# Mutating a nanobody against ribosomal protein uS8

The target is bacterial small ribosomal subunit protein uS8: MANHDPISDMLTRIRNASEKRHESTKVPASRMSRSIAKVLQQEGFIAEISEQGEGVRTELVLGLKYSGKHRQPTIRSMQRVSKPGLRIYKNTRGLPKVLGGLGVAIISTSKGVMSDRDARKQGVGGEVLCYVY

The starting nanobody, numbered sequentially rather than by an antibody scheme: QVQLVESGGGLVQAGGSLRLSCAASGRTSSINTMGWFRQAPGKERESVAAIIWSDGNAHYADSVKGRFTISRDNSKNTVYLQMNSLKPEDTAVYYCAAQDPFEFGTPEEFDYWGQGTQVTVSS

Predicted structure:
Amino acid sequence: MANHDPISDMLTRIRNASEKRHESTKVPASRMSRSIAKVLQQEGFIAEISEQGEGVRTELVLGLKYSGKHRQPTIRSMQRVSKPGLRIYKNTRGLPKVLGGLGVAIISTSKGVMSDRDARKQGVGGEVLCYVY
Amino acid sequence: QVQLVESGGGLVQAGGSLRLSCAASGRTSSINTMGWFRQAPGKERESVAAIIWSDGNAHYADSVKGRFTISRDNSKNTVYLQMNSLKPEDTAVYYCAAQDPFEFGTPEEFDYWGQGTQVTVSS
């Protein structure tokens, strides 16, 4: 399909499941979806990551997090930044901070997909995939 | 066009509590987010807490979760930071900050800043 954006689809699935207070959500497994999920887990936005299915039908199962008696989602917002037709690249100095550092920007770099914080520590820039907070 | 005035800082013993206030005045109808930052001597300024004006969602730094609570009073354009179980490590100048929604959908920068209020936590 032309103009398909698997990253945007992944973000939408996570956001919708969080808004509905689901315990987990599933996204198609790919090199990119695994990398993004790993950063989300490292930054504390999701709990466990597991895989199910086989071959091309493999899916990631992402545990969602909530807090307090009202079960407020840990992920409040996810915004696609770079998209087909308008890719957004930043060097190390230009890497964004989300909510002054309370959120995260997920960056695709030559050294892998990582948070803006880790990208600064490693002195690399890259494509800004999304904001999470 | 927006002025932010902090109050409520002071000296407090470890384990104590303090409540900071930040009153916004001027052209406040376009403020999207307000938050608190702090800067300890010899350290970089860091984000402590933020509250999104449209839905009241609050975000906190890991170092203060469970101890600090950000809240708002829309009728007075005022944001509060309730600080409980204070530690000497919380000693800093605390700044109030606000985002203007004229930014193109990115929550990157705070446009307005207060002058800061000193919080000192003694052991």

All structures and outcomes here come from comparing computed predictions, not from measurements.

## W53->L, E103->A and G105->L

How would W53->L in the binder's CDR2, with E103->A and G105->L in CDR3, change engagement? Predicted engagement weakens, so the starting design stays. Neither version docks reliably, leaving no contacts to explain why.

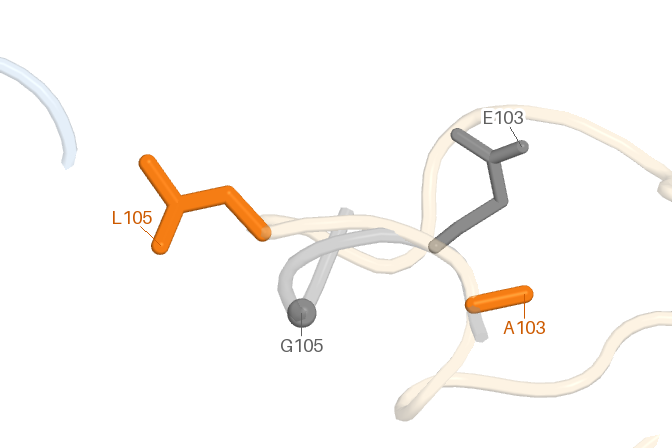
G105->L and E103->A, with old side chains gray and new ones orange; target residues, otherwise blue, are too distant to draw. Dashes in these pictures mark polar contacts in a single prediction; the discussion ignores those that don't recur across predictions.

## A50->N and P107->A

Would you keep A50->N in CDR2 with P107->A in CDR3? Drop them; predicted binding suffers. Removing proline may loosen the loop, though neither design has a dependable pose.

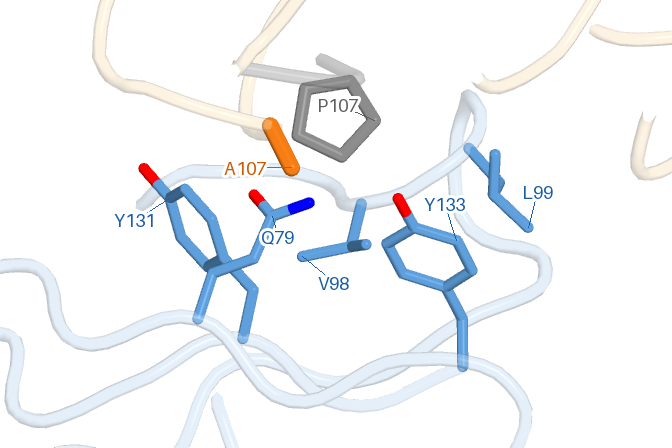
P107->A beside target Q79, V98, L99, Y131 and Y133.

## H59->E and P107->I

What should we expect from H59->E in CDR2 with P107->I? Binding is likely impaired relative to the start. The pair adds a negative charge and removes the proline, but placement is too uncertain to blame either.

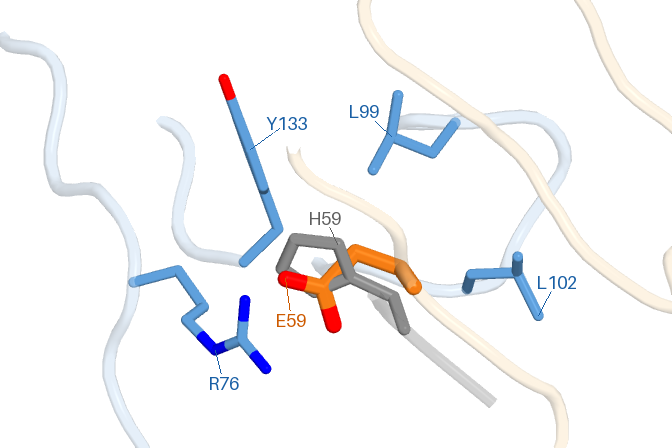
H59->E beside target R76, L99, L102 and Y133.

## I52->F

What does I52->F in CDR2 do to engagement? It weakens it in the prediction. The aromatic ring may be too bulky, although there are no trustworthy contacts to check.

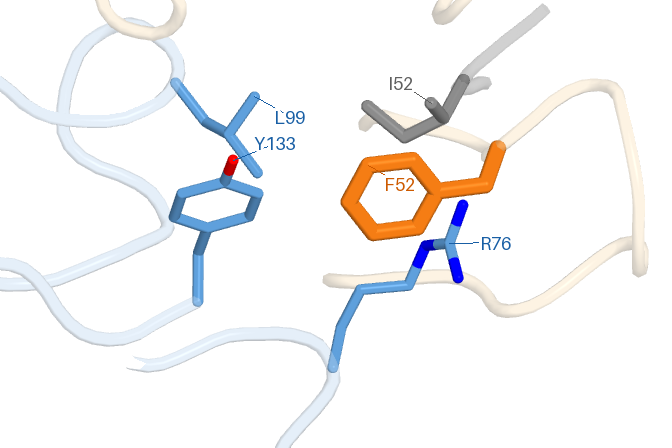
I52->F beside target R76, L99 and Y133.

## A50->S and F110->I

Are A50->S and CDR3's F110->I worth keeping? No; modelled binding suffers. One adds polarity and the other removes an aromatic ring, but the docking remains unresolved, and so does the cause.

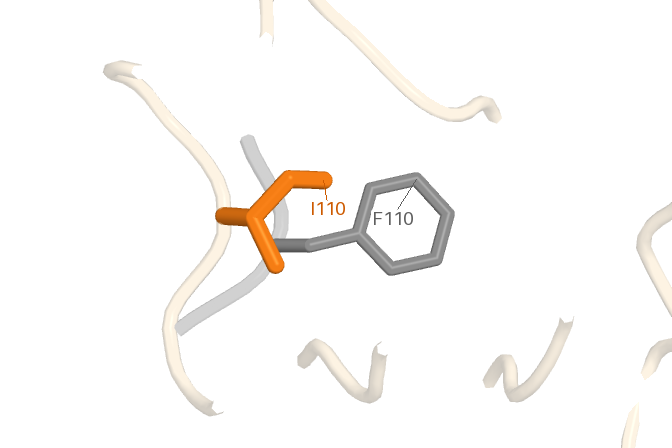
F110->I, with the old binder laid onto the new pose and no target residue nearby.

## I52->A, N57->T and G105->P

How should CDR2's I52->A and N57->T, together with G105->P, compare with the start? Expected binding is worse. Proline restricts a backbone that glycine leaves flexible, but no reliable pose links that to the loss.

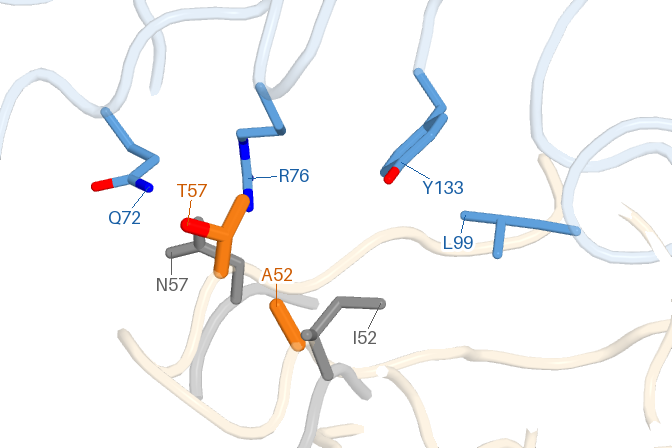
N57->T and I52->A beside target Q72, R76, L99 and Y133.

## A50->M and H59->G

How would A50->M and H59->G affect engagement? Computed engagement weakens, and the start remains the best design so far. Adding bulk at one CDR2 position and stripping it from another still leaves the binder's placement unsettled.

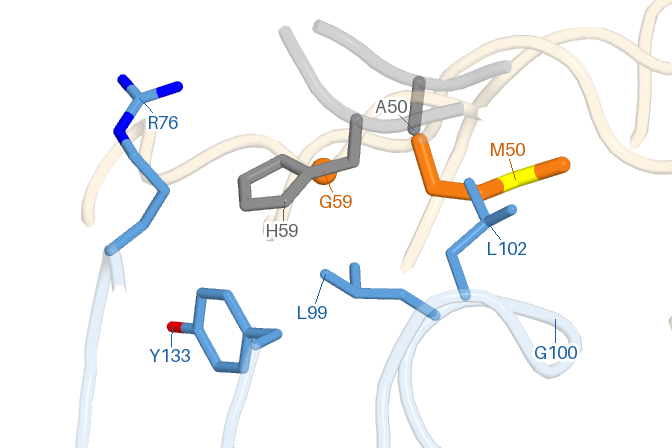
H59->G and A50->M beside target R76, L99, G100, L102 and Y133.

## T106->A and E108->D

Would you keep or drop T106->A and E108->D in CDR3? Keep them; predicted binding improves, making this the best design so far.

The binder now has a credible pose, yet neither new residue touches the target consistently. The smaller side chains may help the loop settle, but their contributions cannot be separated.

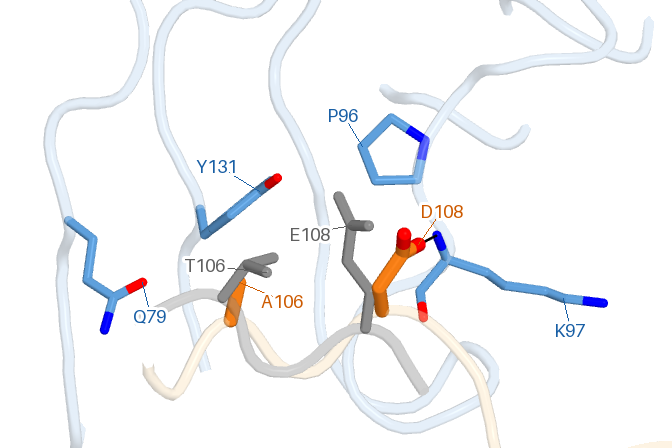
E108->D and T106->A beside target Q79, P96, K97 and Y131.

## H59->W

What is the expected effect of adding H59->W? Binding is likely improved, and the mutation carries forward.

Like histidine, tryptophan rests against target R76, L99, L102 and Y133. Its larger ring probably covers more of this patch, where leucines, tyrosine and arginine's hydrocarbon stem offer nonpolar surface. Nearby, the backbone of binder A58 gains a hydrogen bond to target R76, while binder N57 loses its own to R76 and binder I52 leaves target L99.

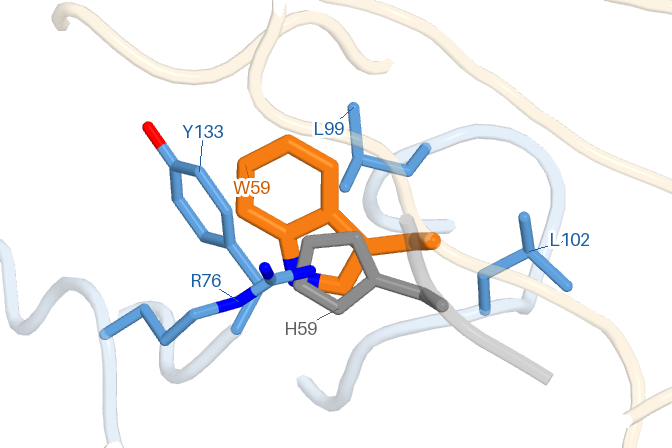
H59->W beside target R76, L99, L102 and Y133.

## W59->H, F104->V and G105->L

How does engagement respond to W59->H with CDR3's F104->V and G105->L? It is predicted to weaken sharply, so the set is discarded.

The tryptophan's packing is gone and the pose becomes uncertain. H59 was compatible with a defined pose earlier, so the CDR3 changes probably contribute, even though F104 and G105 had no lasting target contacts.

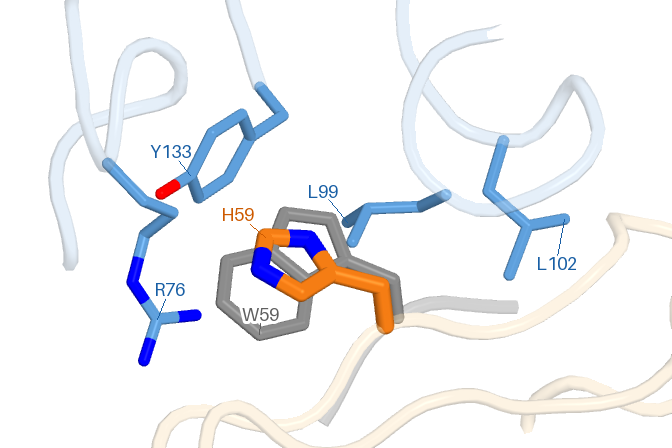
W59->H beside target R76, L99, L102 and Y133.

## Q99->E and G105->H

Should Q99->E and G105->H in the binder's CDR3 stay? No; predicted binding suffers badly. Neither original residue holds a steady target contact, yet the variant no longer docks reliably. A change in loop shape could be responsible.

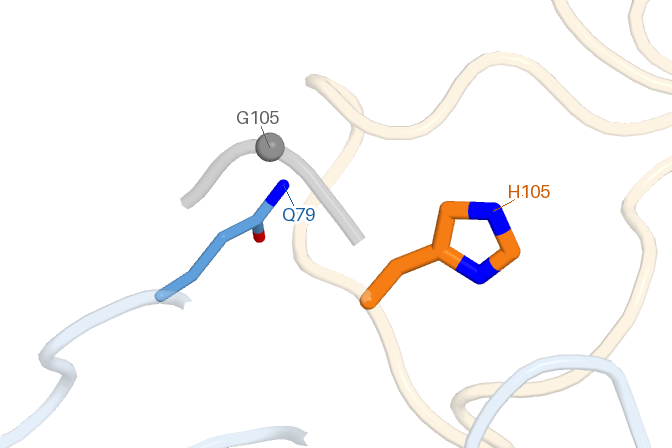
G105->H near target Q79, with the variant laid onto the earlier design's pose.

## W53->L and F102->P

How should W53->L and CDR3's F102->P fare against the best design so far? Expected binding improves, and both are adopted. Neither position contacts the target consistently before or after, so contacts don't explain the gain. Proline may help shape CDR3.

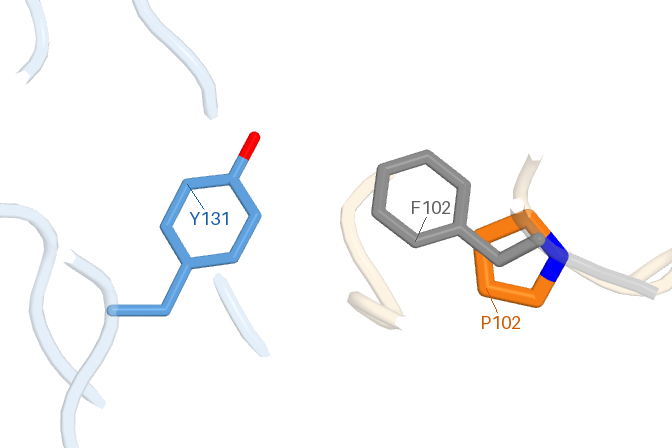
F102->P near target Y131.

## Q99->E, E103->A and F104->G

What would Q99->E, E103->A and F104->G do to engagement? They strengthen it in the model, and all carry forward.

Binder F104 only grazed target Q79 and I88, and the new residues make no persistent contacts. Binder D108 even loses its packing against target P96, so the benefit may be indirect. Q99->E appearing in an improvement also makes G105->H the likelier culprit in their earlier pairing.

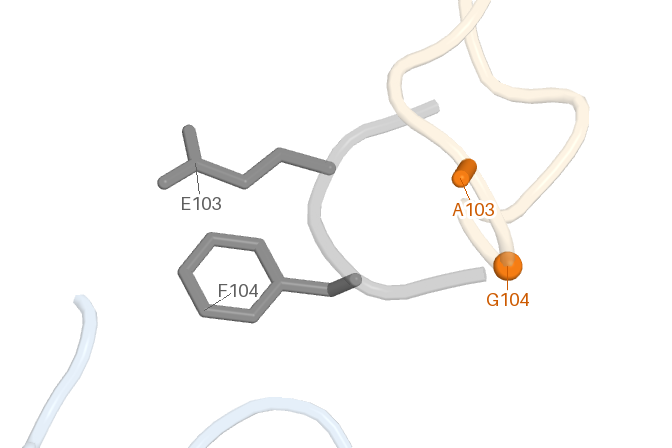
F104->G and E103->A, with the old binder laid onto the new pose and no target residue nearby.

## I52->K and P107->Y

Would you hold on to I52->K and P107->Y? Drop them; computed binding is far worse.

Binder P107 nestles against target L99 and Y133 and shares a backbone hydrogen bond with L99. Tyrosine merely brushes target V98, L99 and Y131, while lysine, replacing an isoleucine without steady contacts, skims Y133. Binder A50 also loses target L99, and binder D108 loses its hydrogen bond and packing with Y131. Proline's compact, rigid ring may be what seats this stretch of CDR3.

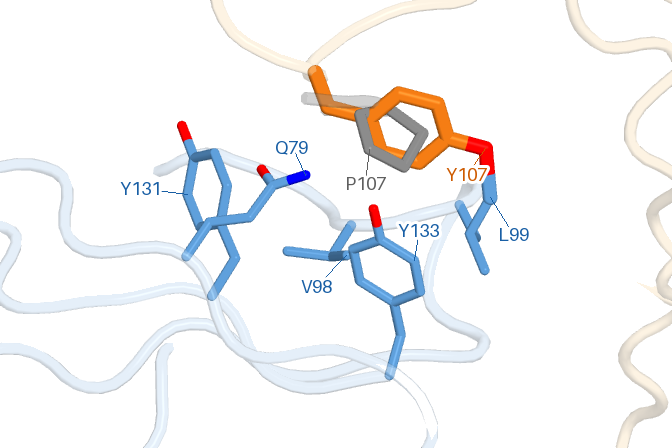
P107->Y beside target Q79, V98, L99, Y131 and Y133.

## A50->K, D108->E and F110->P

What is the outlook for A50->K, D108->E and F110->P? Predicted binding is severely impaired, and none is kept.

In the best design so far, A50 lies against target L99, and F110 against L99 and G100. Binder D108 by now has a backbone hydrogen bond with target K97, plus its hold on Y131. The variant has no dependable pose. A long, charged lysine and the loss of an aromatic ring both seem ill-suited to the nonpolar L99, though no mutation is isolated.

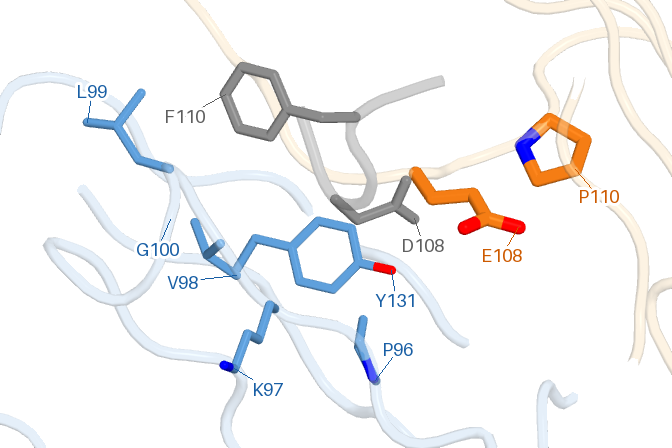
D108->E and F110->P beside target P96, K97, V98, L99, G100 and Y131.

## A106->T, D108->E and F110->L

How would A106->T, D108->E and F110->L alter engagement? Modelled engagement falls steeply, so they are dropped.

Binder positions 106 and 108 still lean on target Y131, and glutamate retains the hydrogen bond to it. However, the backbone bond to target K97 disappears, and leucine loses phenylalanine's contacts with L99 and G100. Holding Y131 appears insufficient when the grip on that target loop loosens.

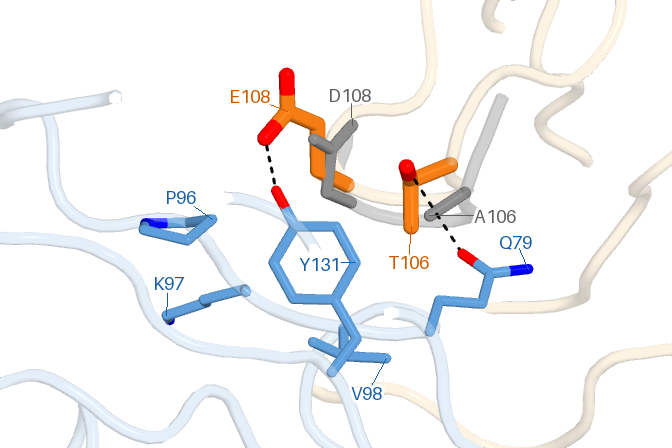
D108->E and A106->T beside target Q79, P96, K97, V98 and Y131.

## N57->S and P107->D

Do N57->S and P107->D earn a place? No; expected binding suffers greatly.

Serine loses asparagine's faint contacts with target Q72 and R76. Aspartate forms a salt bridge with target K90 but gives up proline's contacts with L99 and Y133, including the backbone bond. Binder A106 no longer rests on target Y131, and D108 loses its hydrogen bond there. The new charge pair apparently cannot compensate.

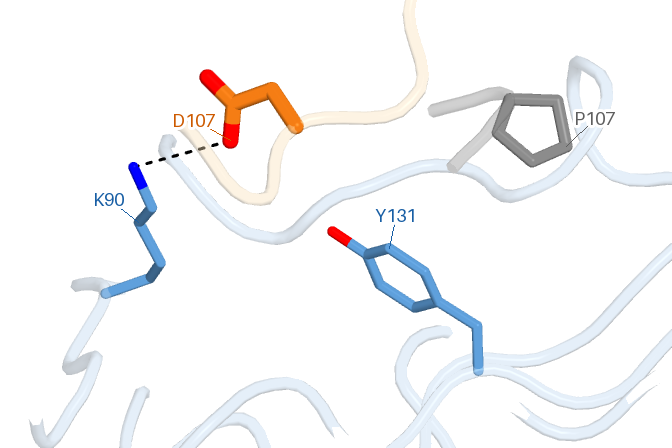
P107->D near target K90 and Y131, with the old binder laid onto the new pose.

## What uS8 wants from a binder

The best design overall is: QVQLVESGGGLVQAGGSLRLSCAASGRTSSINTMGWFRQAPGKERESVAAIILSDGNAWYADSVKGRFTISRDNSKNTVYLQMNSLKPEDTAVYYCAAEDPPAGGAPDEFDYWGQGTQVTVSS

It carries W53->L, H59->W, Q99->E, F102->P, E103->A, F104->G, T106->A and E108->D. Its predicted binding is far better than the start's, with moderate confidence in the interface.

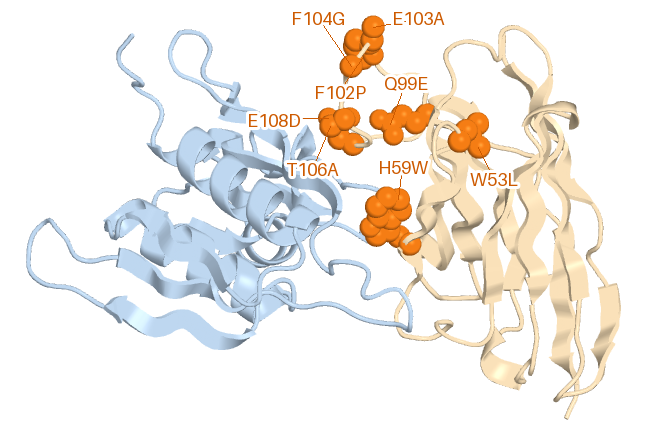
The final complex, with the target pale blue, the binder pale orange and side chains that differ from the start as orange spheres.

The predictions favor mostly nonpolar cover for the target loop bearing L99, G100 and L102. The clearest preference is a large aromatic at binder position 59, where tryptophan is the only improvement tested alone. Small A50 and aromatic F110 add to that cover. From the binder's framework, F37 meets target G100, while S47 touches G100 and L102 and hydrogen-bonds to L99's backbone.

They also favor backbone pairing with this loop: binder P107 with target L99, and binder D108 with target K97. On the target's strands, the proline meets Y133, small A106 and the short aspartate hold Y131, and the backbone of binder A58 bonds to R76.

The predictions disfavor phenylalanine at binder position 52 and every tested variant replacing A50, G105, P107 or F110, although those replacements always came with other mutations. By contrast, the binder's original W53, F102 and F104, aromatics with little or no target contact, appear dispensable.